# Shaping a minibinder against a SnoaL-like domain

The target is a SnoaL-like domain-containing protein from Actinomycetes, and the sequence used may represent a single domain of it.

Target sequence: MTVRTKMQVLKGMYAAEAEYLAAGGPGEASFEPLAEFFSPQVVLHQAEALPYGGNWRGHEGMERFFLEMSRTWESFEMLAQDFLTPSDTAGPLVVLTQVRARSRATGRRLEFPILQTIEIQDGQIIDIHPFYWDTAEIAEACTNV

The site considered here is a set of β-strands and their adjoining loops. The binder is a helical miniprotein of 76 residues.

Starting design: SLEARARALAEKLKKEGGKNGDYAEQFLDAFEKGDEEEVEEALQRLANRYREKARKSGNPRLFMMLIMLLALFRQR

The predicted pose of the binder on its target:
């Protein structure tokens, strides 16, 4: 039986994320179906300047990350995704996502790109590194002054 | 324009010299010939080099410019 490609794992994770959020997300839905896509050693290297910044580790860390996202954003829509590496690449996958989001704290609406590098090992995601053009703009939108 | 953005990026990379400059020249040559496959390959090589710089230095802007340009070429 053929193991899933890196791209199949990543797209499977996005589908599981959508189901998790549709079922109510943190506190309402089980994280377990989504957790299966992450290594127990996964690290998300989120930009420090953001309200949900820092390193989020393991399944517990990833679940808490989704909680902080839900506390930060009233809405978070992926307007477009561009998968810039072949599914058979030896290195990390690279995804460019265009986002539209509305801050709970300020009600402000933003559109911004997120470029992510995603490392997959043994059919599980082990490293996620999002890059942002302007973290100050995002942080300001999420903070009452 | 897309063409102007590609040339400006390539000129910035050529000033860095070394392998960065060599790959930038390969990119420009492929772009001028209309060889889309070679353009993608050259951009991917440059992106690979700058991915590690972005992770180490915390300065992701050149890496993001390369990837955004690649995405725009693919959407044409």
């Amino acid at each position: 039986m053929t193991v899933r490609t890196k791209m199949q794992v990543l797209k499977g994770m996005y589908a599981a994320e959508a189901e998790y959020l549709a079922a109510g997300g943190p506190g309402e839905a089980s994280f377990e179906p989504l957790a299966e896509f992450f290594s127990p050693q996964v690290v998300l290297h989120q930009a420090e300047a953001l309200p949900y910044g820092g390193n989020w580790r393991g399944h517990e860390g990833m679940e808490r990350f989704f909680l902080e996202m839900s506390r930060t954003w009233e809405s978070f829509e992926m307007l477009a995704q561009d998968f810039l590496t072949p599914s058979d690449t030896a290195g990390p996958l690279v995804v460019l996502t265009q986002v539209r989001a509305r801050s709970r704290a300020t009600g402000r609406r933003l559109e911004f790109p997120i470029l992510q590098t995603i490392e997959i090992q043994d059919g599980q995601i082990i490293d996620i590194h999002p890059f942002y053009w302007d973290t100050a703009e995002i942080a300001e939108a999420c903070t009452n002054v | 324009s897309l063409e102007a953005r590609a040339r400006a990026l390539a000129e910035k990379l050529k000033k860095e010299g070394g392998k960065n400059g060599d790959y930038a020249e390969q990119f420009l040559d492929a772009f001028e010939k209309g060889d889309e496959e070679e353009v993608e390959e050259a951009l991917q090589r440059l992106a690979n080099r700058y991915r590690e710089k972005a992770r180490k230095s915390g300065n992701p802007r050149l890496f993001m410019m390369l990837i955004m340009l690649l995405a725009l070429f693919r959407q044409r």

All structures and outcomes are computed rather than measured, reflecting how a predictive model judges each variant's interface. Each candidate is made from the current lead, the best design up to that point, and compared with it. The first lead is the starting design, which cannot be placed reliably on the target.

## Helices 3 and 4 and their connecting loop

The first candidate changes F to L at position 63, in helix 4, where the phenylalanine's contacts are unknown. With leucine in place, predicted binding is weaker than for the starting design, which remains the lead. The variant's placement is also uncertain, so no contact explains the decline.

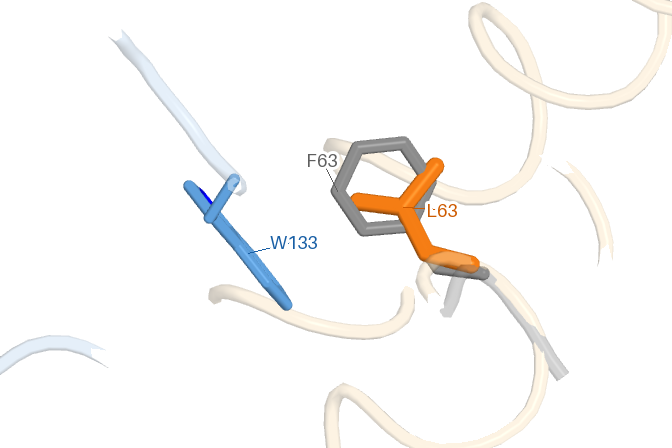
F (gray) to L (orange) at binder position 63, with target W133 (blue) and the old binder laid onto the new pose. In every panel, a dashed line is a polar contact in that particular model; a bond that most other predictions lack is treated as absent in the text.

The next pairs R to E at position 51, in helix 3, with M to A at position 65, in helix 4; neither original residue has an assignable partner. The binder is now predicted to bind less readily. Its position remains unresolved, and the charge reversal cannot be separated from the loss of hydrophobic bulk.

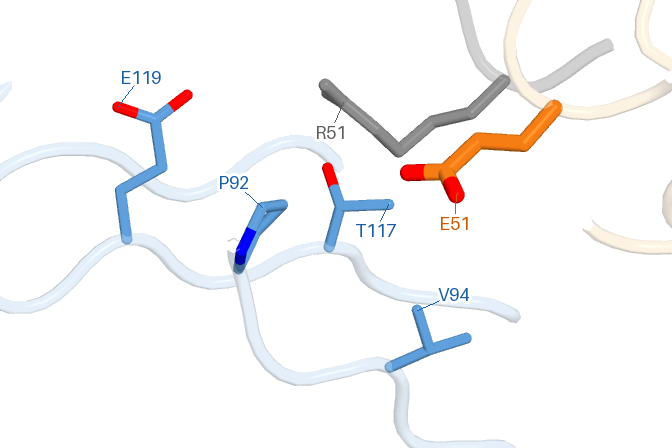
R to E at position 51, with target P92, V94, T117 and E119.

Two arginines with unknown contacts are then replaced: R to H at position 55, in helix 3, and R to M at position 61, in helix 4. The target is expected to find this binder a looser partner. Both substitutions remove positive charge, but no dependable complex shows whether that matters.

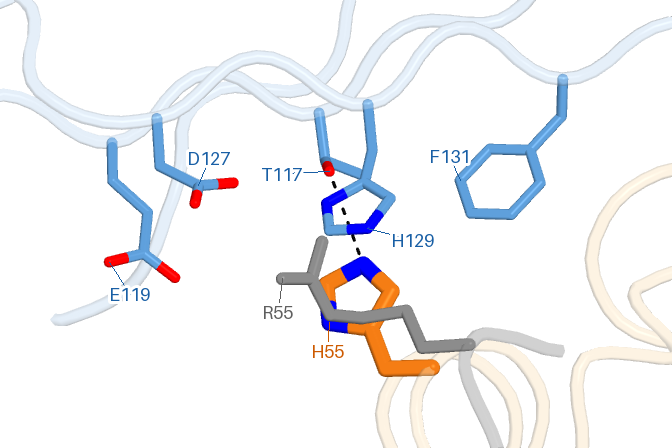
R to H at position 55, with target T117, E119, D127, H129 and F131.

The binder is changed by P to E at position 60, in the loop, and R to Y at position 61, again without known contacts. What follows for predicted binding is impairment. No clear docking emerges; losing proline might loosen the turn into helix 4, but this is conjecture.

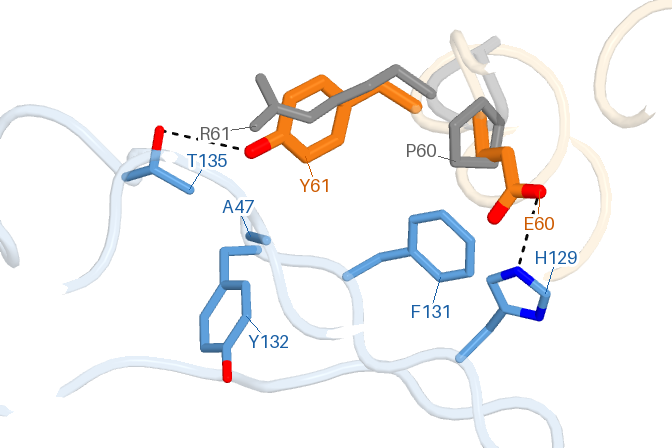
P to E at position 60 and R to Y at position 61, with target H129, F131 and Y132 and the old binder laid onto the new pose.

Another candidate combines F to K at position 63 with I to L at position 67, replacing helix 4 residues whose partners are undefined. The pair is predicted to weaken binding. A charge in this hydrophobic stretch could be costly, although the placement is too uncertain to confirm it.

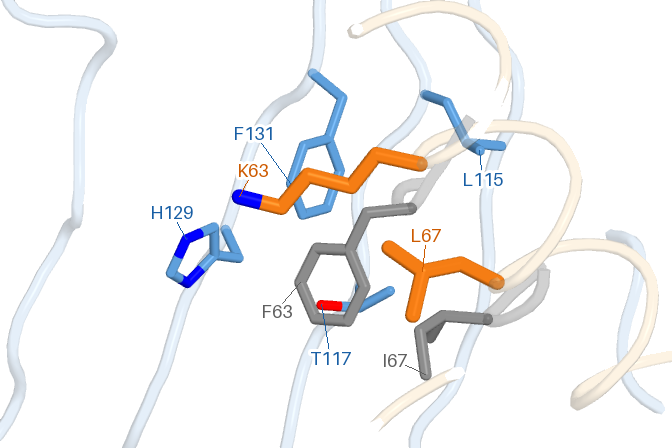
F to K at position 63 and I to L at position 67, with target L115, T117, H129 and F131 and the old binder laid onto the new pose.

R to K at position 61 comes with I to V at position 67, still on a lead without a defined interface. Against the target, this variant is modelled to perform about on par with the starting design, which is retained. Both substitutions conserve side-chain character, and the binding geometry stays unsettled.

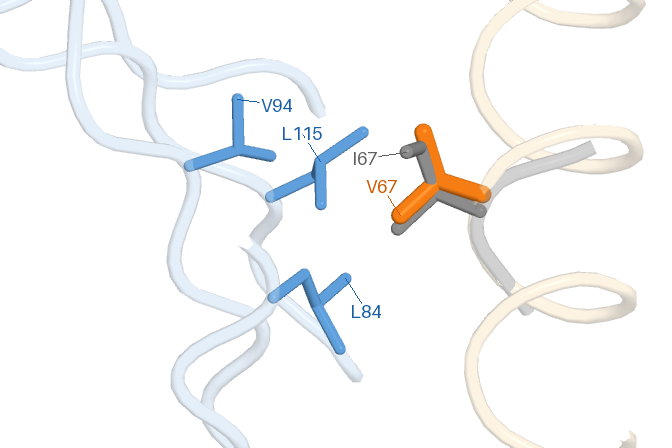
I to V at position 67, with target L84, V94 and L115.

Helix 4 next receives R to V at position 61 and M to F at position 64, neither at a site with established contacts. With these in place, computed binding is weaker than for the current lead. The complex remains ill-defined, so added hydrophobicity does not appear sufficient in itself.

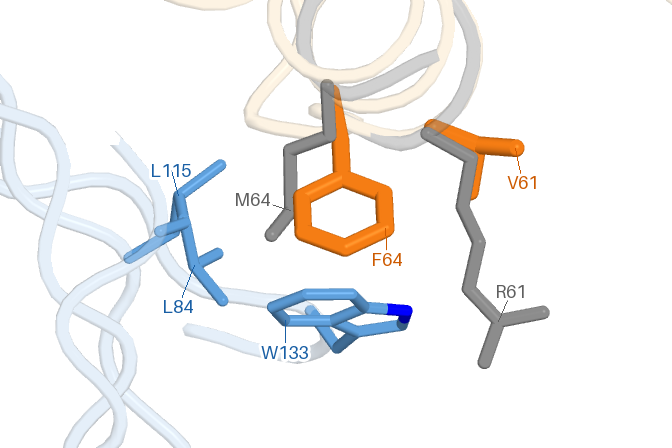
R to V at position 61 and M to F at position 64, with target L84, L115 and W133 and the old binder laid onto the new pose.

I to V at position 67 returns alongside A to D at position 4, in helix 1; the old contacts of both are unknown. The binder is now predicted to bind more readily, and both substitutions are carried forward. A defined complex appears, with binder V67 resting against target L115 and binder D4 making no persistent contact. Aspartate near a helix's amino terminus may stabilize it, and valine may fit the sheet well. Neither can take sole credit, particularly as V67 brought no gain when paired with K61.

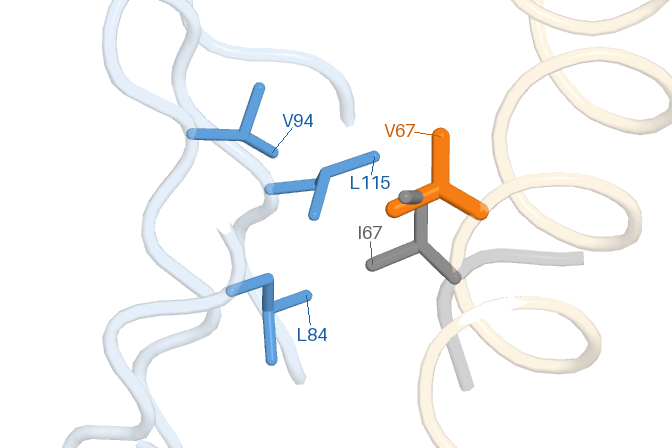
I to V at position 67, shown with target L84, V94 and L115.

## The face of helix 3

A to L at position 47 is combined with R to V at position 51. Binder A47 has no lasting contact, whereas R51 lies against target P92 and T117 and forms a salt bridge with E119. The target is expected to find this variant a tighter partner, and it becomes the lead.

Binder L47 grazes target L84 and T85, and V51 keeps the contact with T117. Elsewhere, binder Q44 gains a hydrogen bond to the target's L84 backbone, and R55 settles against target P92 and T117. Binder A54 and R55 lose their packing with target F131 and H129, respectively, and R61 loses its hydrogen bond to the target's W133 backbone. The pair seems to reseat the helix in a way that outweighs the lost salt bridge.

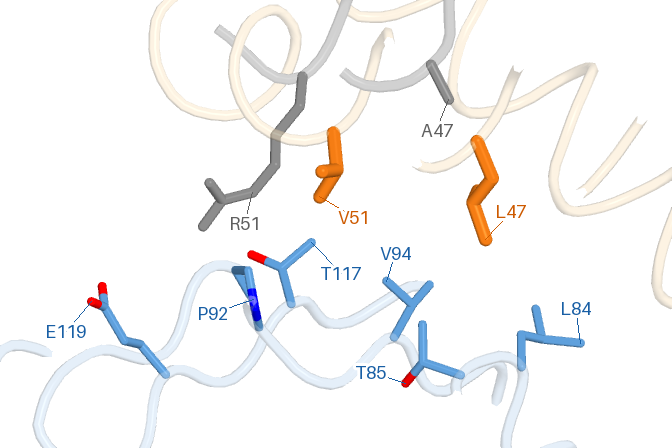
A to L at position 47 and R to V at position 51, with target L84, T85, P92, T117 and E119.

A single substitution follows, R to S at position 55. The arginine contacts target P92 and T117, hydrogen-bonds to T117, and forms salt bridges with E119 and D127. The predicted consequence is severe impairment, and the lead stands. The binder can no longer be placed reliably, plausibly because serine has neither the reach nor the charge to engage this acidic patch.

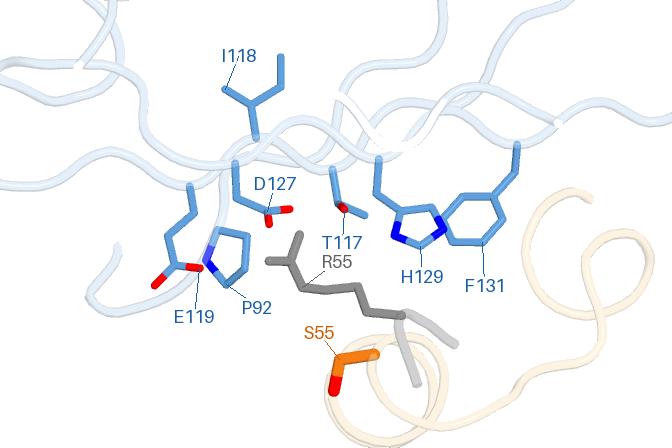
R to S at position 55, laid onto the earlier pose, with target P92, T117, E119 and D127.

E to Y at position 52, where the glutamate only brushes target P92, accompanies R to M at position 55, the salt-bridging arginine. These substitutions are predicted to weaken binding and are not kept. Binder Y52 lies against target G91 and P92 and hydrogen-bonds to E119, while M55 retains packing with P92 and T117 without the salt bridges. The loss is milder than with serine, perhaps because methionine preserves length or because tyrosine compensates.

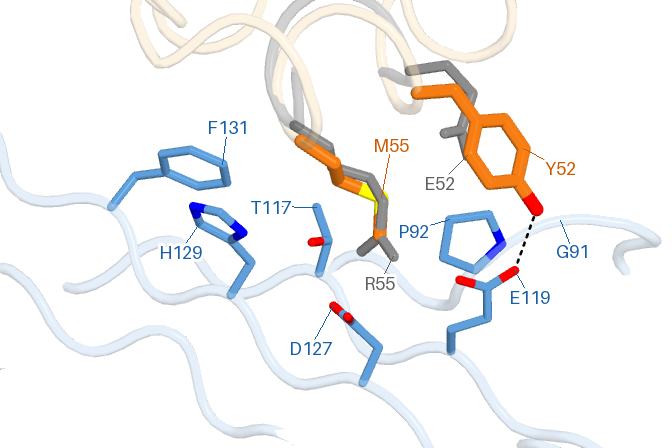
E to Y at position 52 and R to M at position 55, with target G91, P92, T117, E119 and D127.

The same arginine is replaced through R to A at position 55, together with Q to K at position 75, a helix 4 residue in marginal contact with target D82. This variant is modelled to perform far worse than the current lead. It has no settled placement, and the resemblance to the serine result points to truncation at position 55, although K75 may contribute.

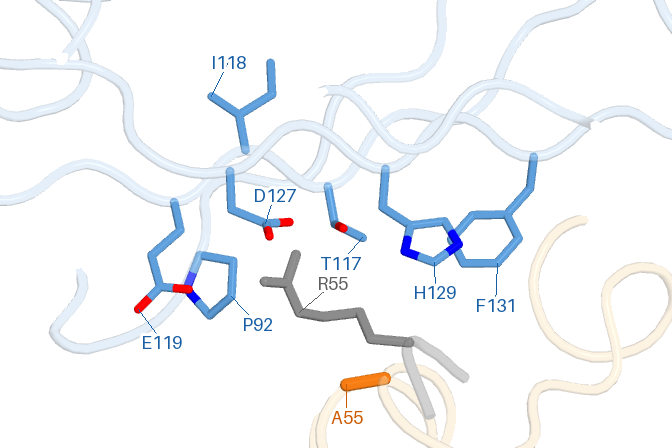
R to A at position 55, laid onto the earlier pose, with target P92, T117, E119 and D127.

## Around target F131 and P92

F to L at position 63 is now made in a lead whose phenylalanine contacts target V94, L115, T117 and F131. With leucine in place, predicted binding is stronger, and the candidate becomes the lead. Binder L63 keeps target L115 and F131, while A54 regains F131. Binder R55 recovers target H129 and adds a hydrogen bond to the T117 backbone. The smaller side chain probably lets helix 3 settle closer. The same substitution was unfavorable in the starting design, so its value appears to depend on the surrounding interface.

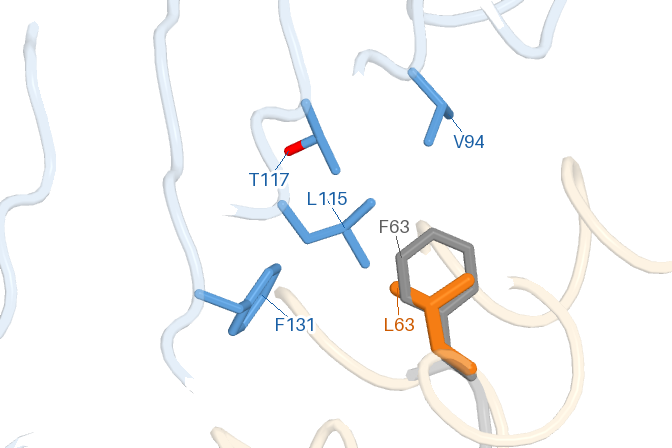
F to L at position 63, with target V94, L115, T117 and F131.

E to F at position 52 is paired with L to Y at position 63. The glutamate sits near the like charge of target E119, and the leucine touches target L115 and F131. The binder is now predicted to bind far less readily, leaving the lead unchanged. Its docking becomes uncertain. Tyrosine may crowd the interface and bury a hydroxyl group, but the effect of F52 is not separable.

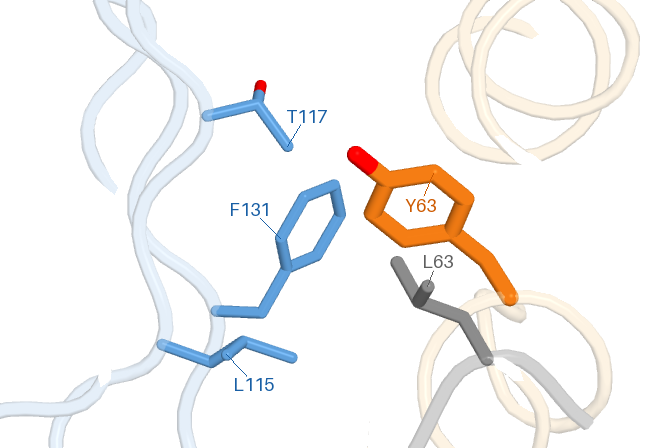
L to Y at position 63, with target L115, T117 and F131.

The next candidate carries N to L at position 48, in helix 3, and P to Q at position 60. The asparagine skims target T89, and the proline rests on target F131. The target is expected to find this binder a tighter partner, and both substitutions are kept.

Binder L48 fits against target T85 and P92, while Q60 retains F131 and hydrogen-bonds to the target's Y132 backbone. Binder V67 also reaches target L96 and W133. In exchange, binder V51 and R55 lose packing with target P92 and T117, respectively, and R74 loses a hydrogen bond to the target's L84 backbone. The added nonpolar contact, the new backbone bond, or both could explain the gain.

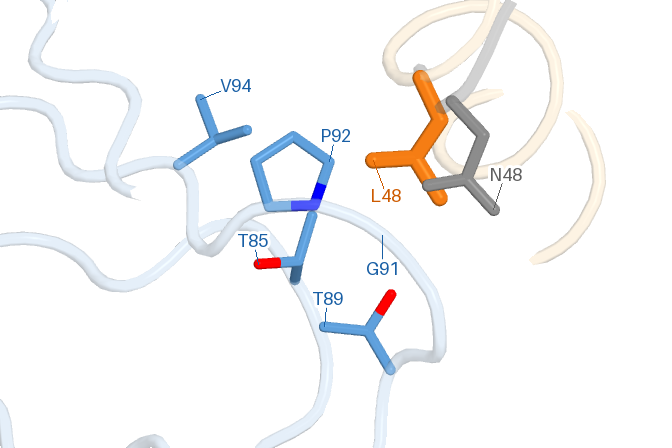
N to L at position 48, with target T85, T89, G91, P92 and V94.

A to I at position 54 alters a helix 3 residue that sits against target F131. What follows for predicted binding is a large impairment, and alanine stays. No reliable complex remains, suggesting that the helix approaches the aromatic ring too closely to admit a bulky, β-branched side chain.

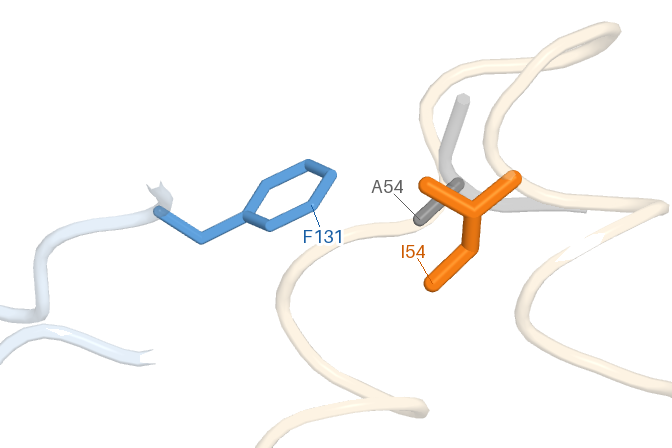
A to I at position 54, with target F131.

## The acidic margins of the site

L to M at position 63 is combined with R to G at position 74, near the end of helix 4. The leucine contacts target L115 and F131; the arginine forms a salt bridge with target D82 and a hydrogen bond to the F83 backbone. The pair is predicted to weaken binding greatly and is discarded. The binder's placement becomes doubtful. Glycine cannot make arginine's side-chain interactions and may fray the helix, although the flexible methionine could share responsibility.

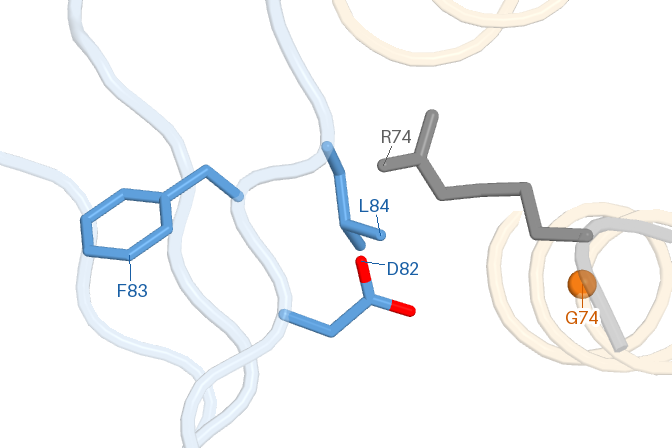
R to G at position 74, laid onto the earlier pose, with target D82, F83 and L84.

Y to L at position 23, in helix 2, comes with R to K at position 55. The tyrosine has no consistent target contact. The arginine hydrogen-bonds to the side chain and backbone of target T117, lies against E119, H129 and F131, and forms salt bridges with E119 and D127. This variant is modelled to perform better than the current lead and replaces it.

Binder K55 keeps a hydrogen bond to target T117 and the salt bridge with E119, and rests against T117 and H129, while binder L23 makes no regular contact. With the D127 bridge gone, the contacts do not readily explain the gain. Lysine may fit more easily, or L23 may act through the binder's fold.

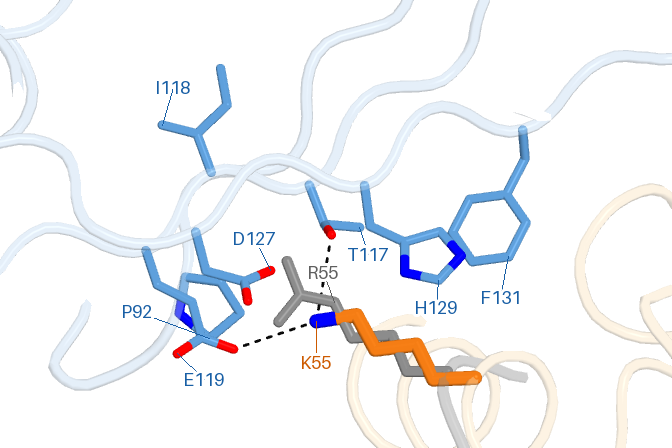
R to K at position 55, with target T117, E119, D127, H129 and F131.

## The interface as a whole

This last candidate is the best overall, with a confidently modelled interface and far better predicted binding than the starting design. It carries the substituted residues D4, L23, L47, L48, V51, K55, Q60, L63 and V67.

Final design: SLEDRARALAEKLKKEGGKNGDLAEQFLDAFEKGDEEEVEEALQRLLLRYVEKAKKSGNQRLLMMLVMLLALFRQR

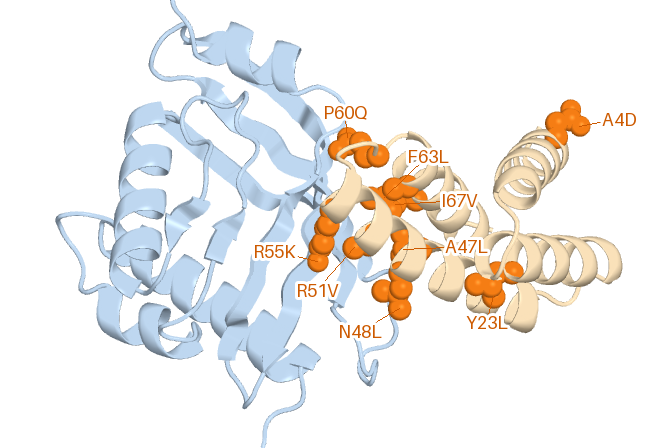
The whole final complex, with the target in pale blue, the binder in pale orange and the side chains that differ from the start as orange spheres.

The predictions favor a largely aliphatic face on helices 3 and 4. On helix 3, L47 covers target L84 and V94, L48 meets target T85 and P92, and V51 meets target T117. On helix 4, L63 contacts target L115 and F131, while V67 sits among target L84, L96, L115 and W133. Binder M64, M68 and L70 extend this surface over the target's aromatic residues and L84. Most of these residues were either inherited or introduced in pairs, so the face is better supported than any one member.

Around it, the predictions favor long polar side chains. Position 55 is best served by lysine or arginine reaching target T117 and E119, and position 74 probably by arginine beside target D82. Glutamines at positions 44 and 60 supply hydrogen bonds to the target backbone.

Near target F131, the modelled preference is for modest size, with alanine at position 54 and, once the neighboring interface is established, leucine at position 63. The changes to avoid are a short or uncharged residue at position 55, branched bulk at position 54 and, on less direct evidence, tyrosine at position 63 or glycine at position 74.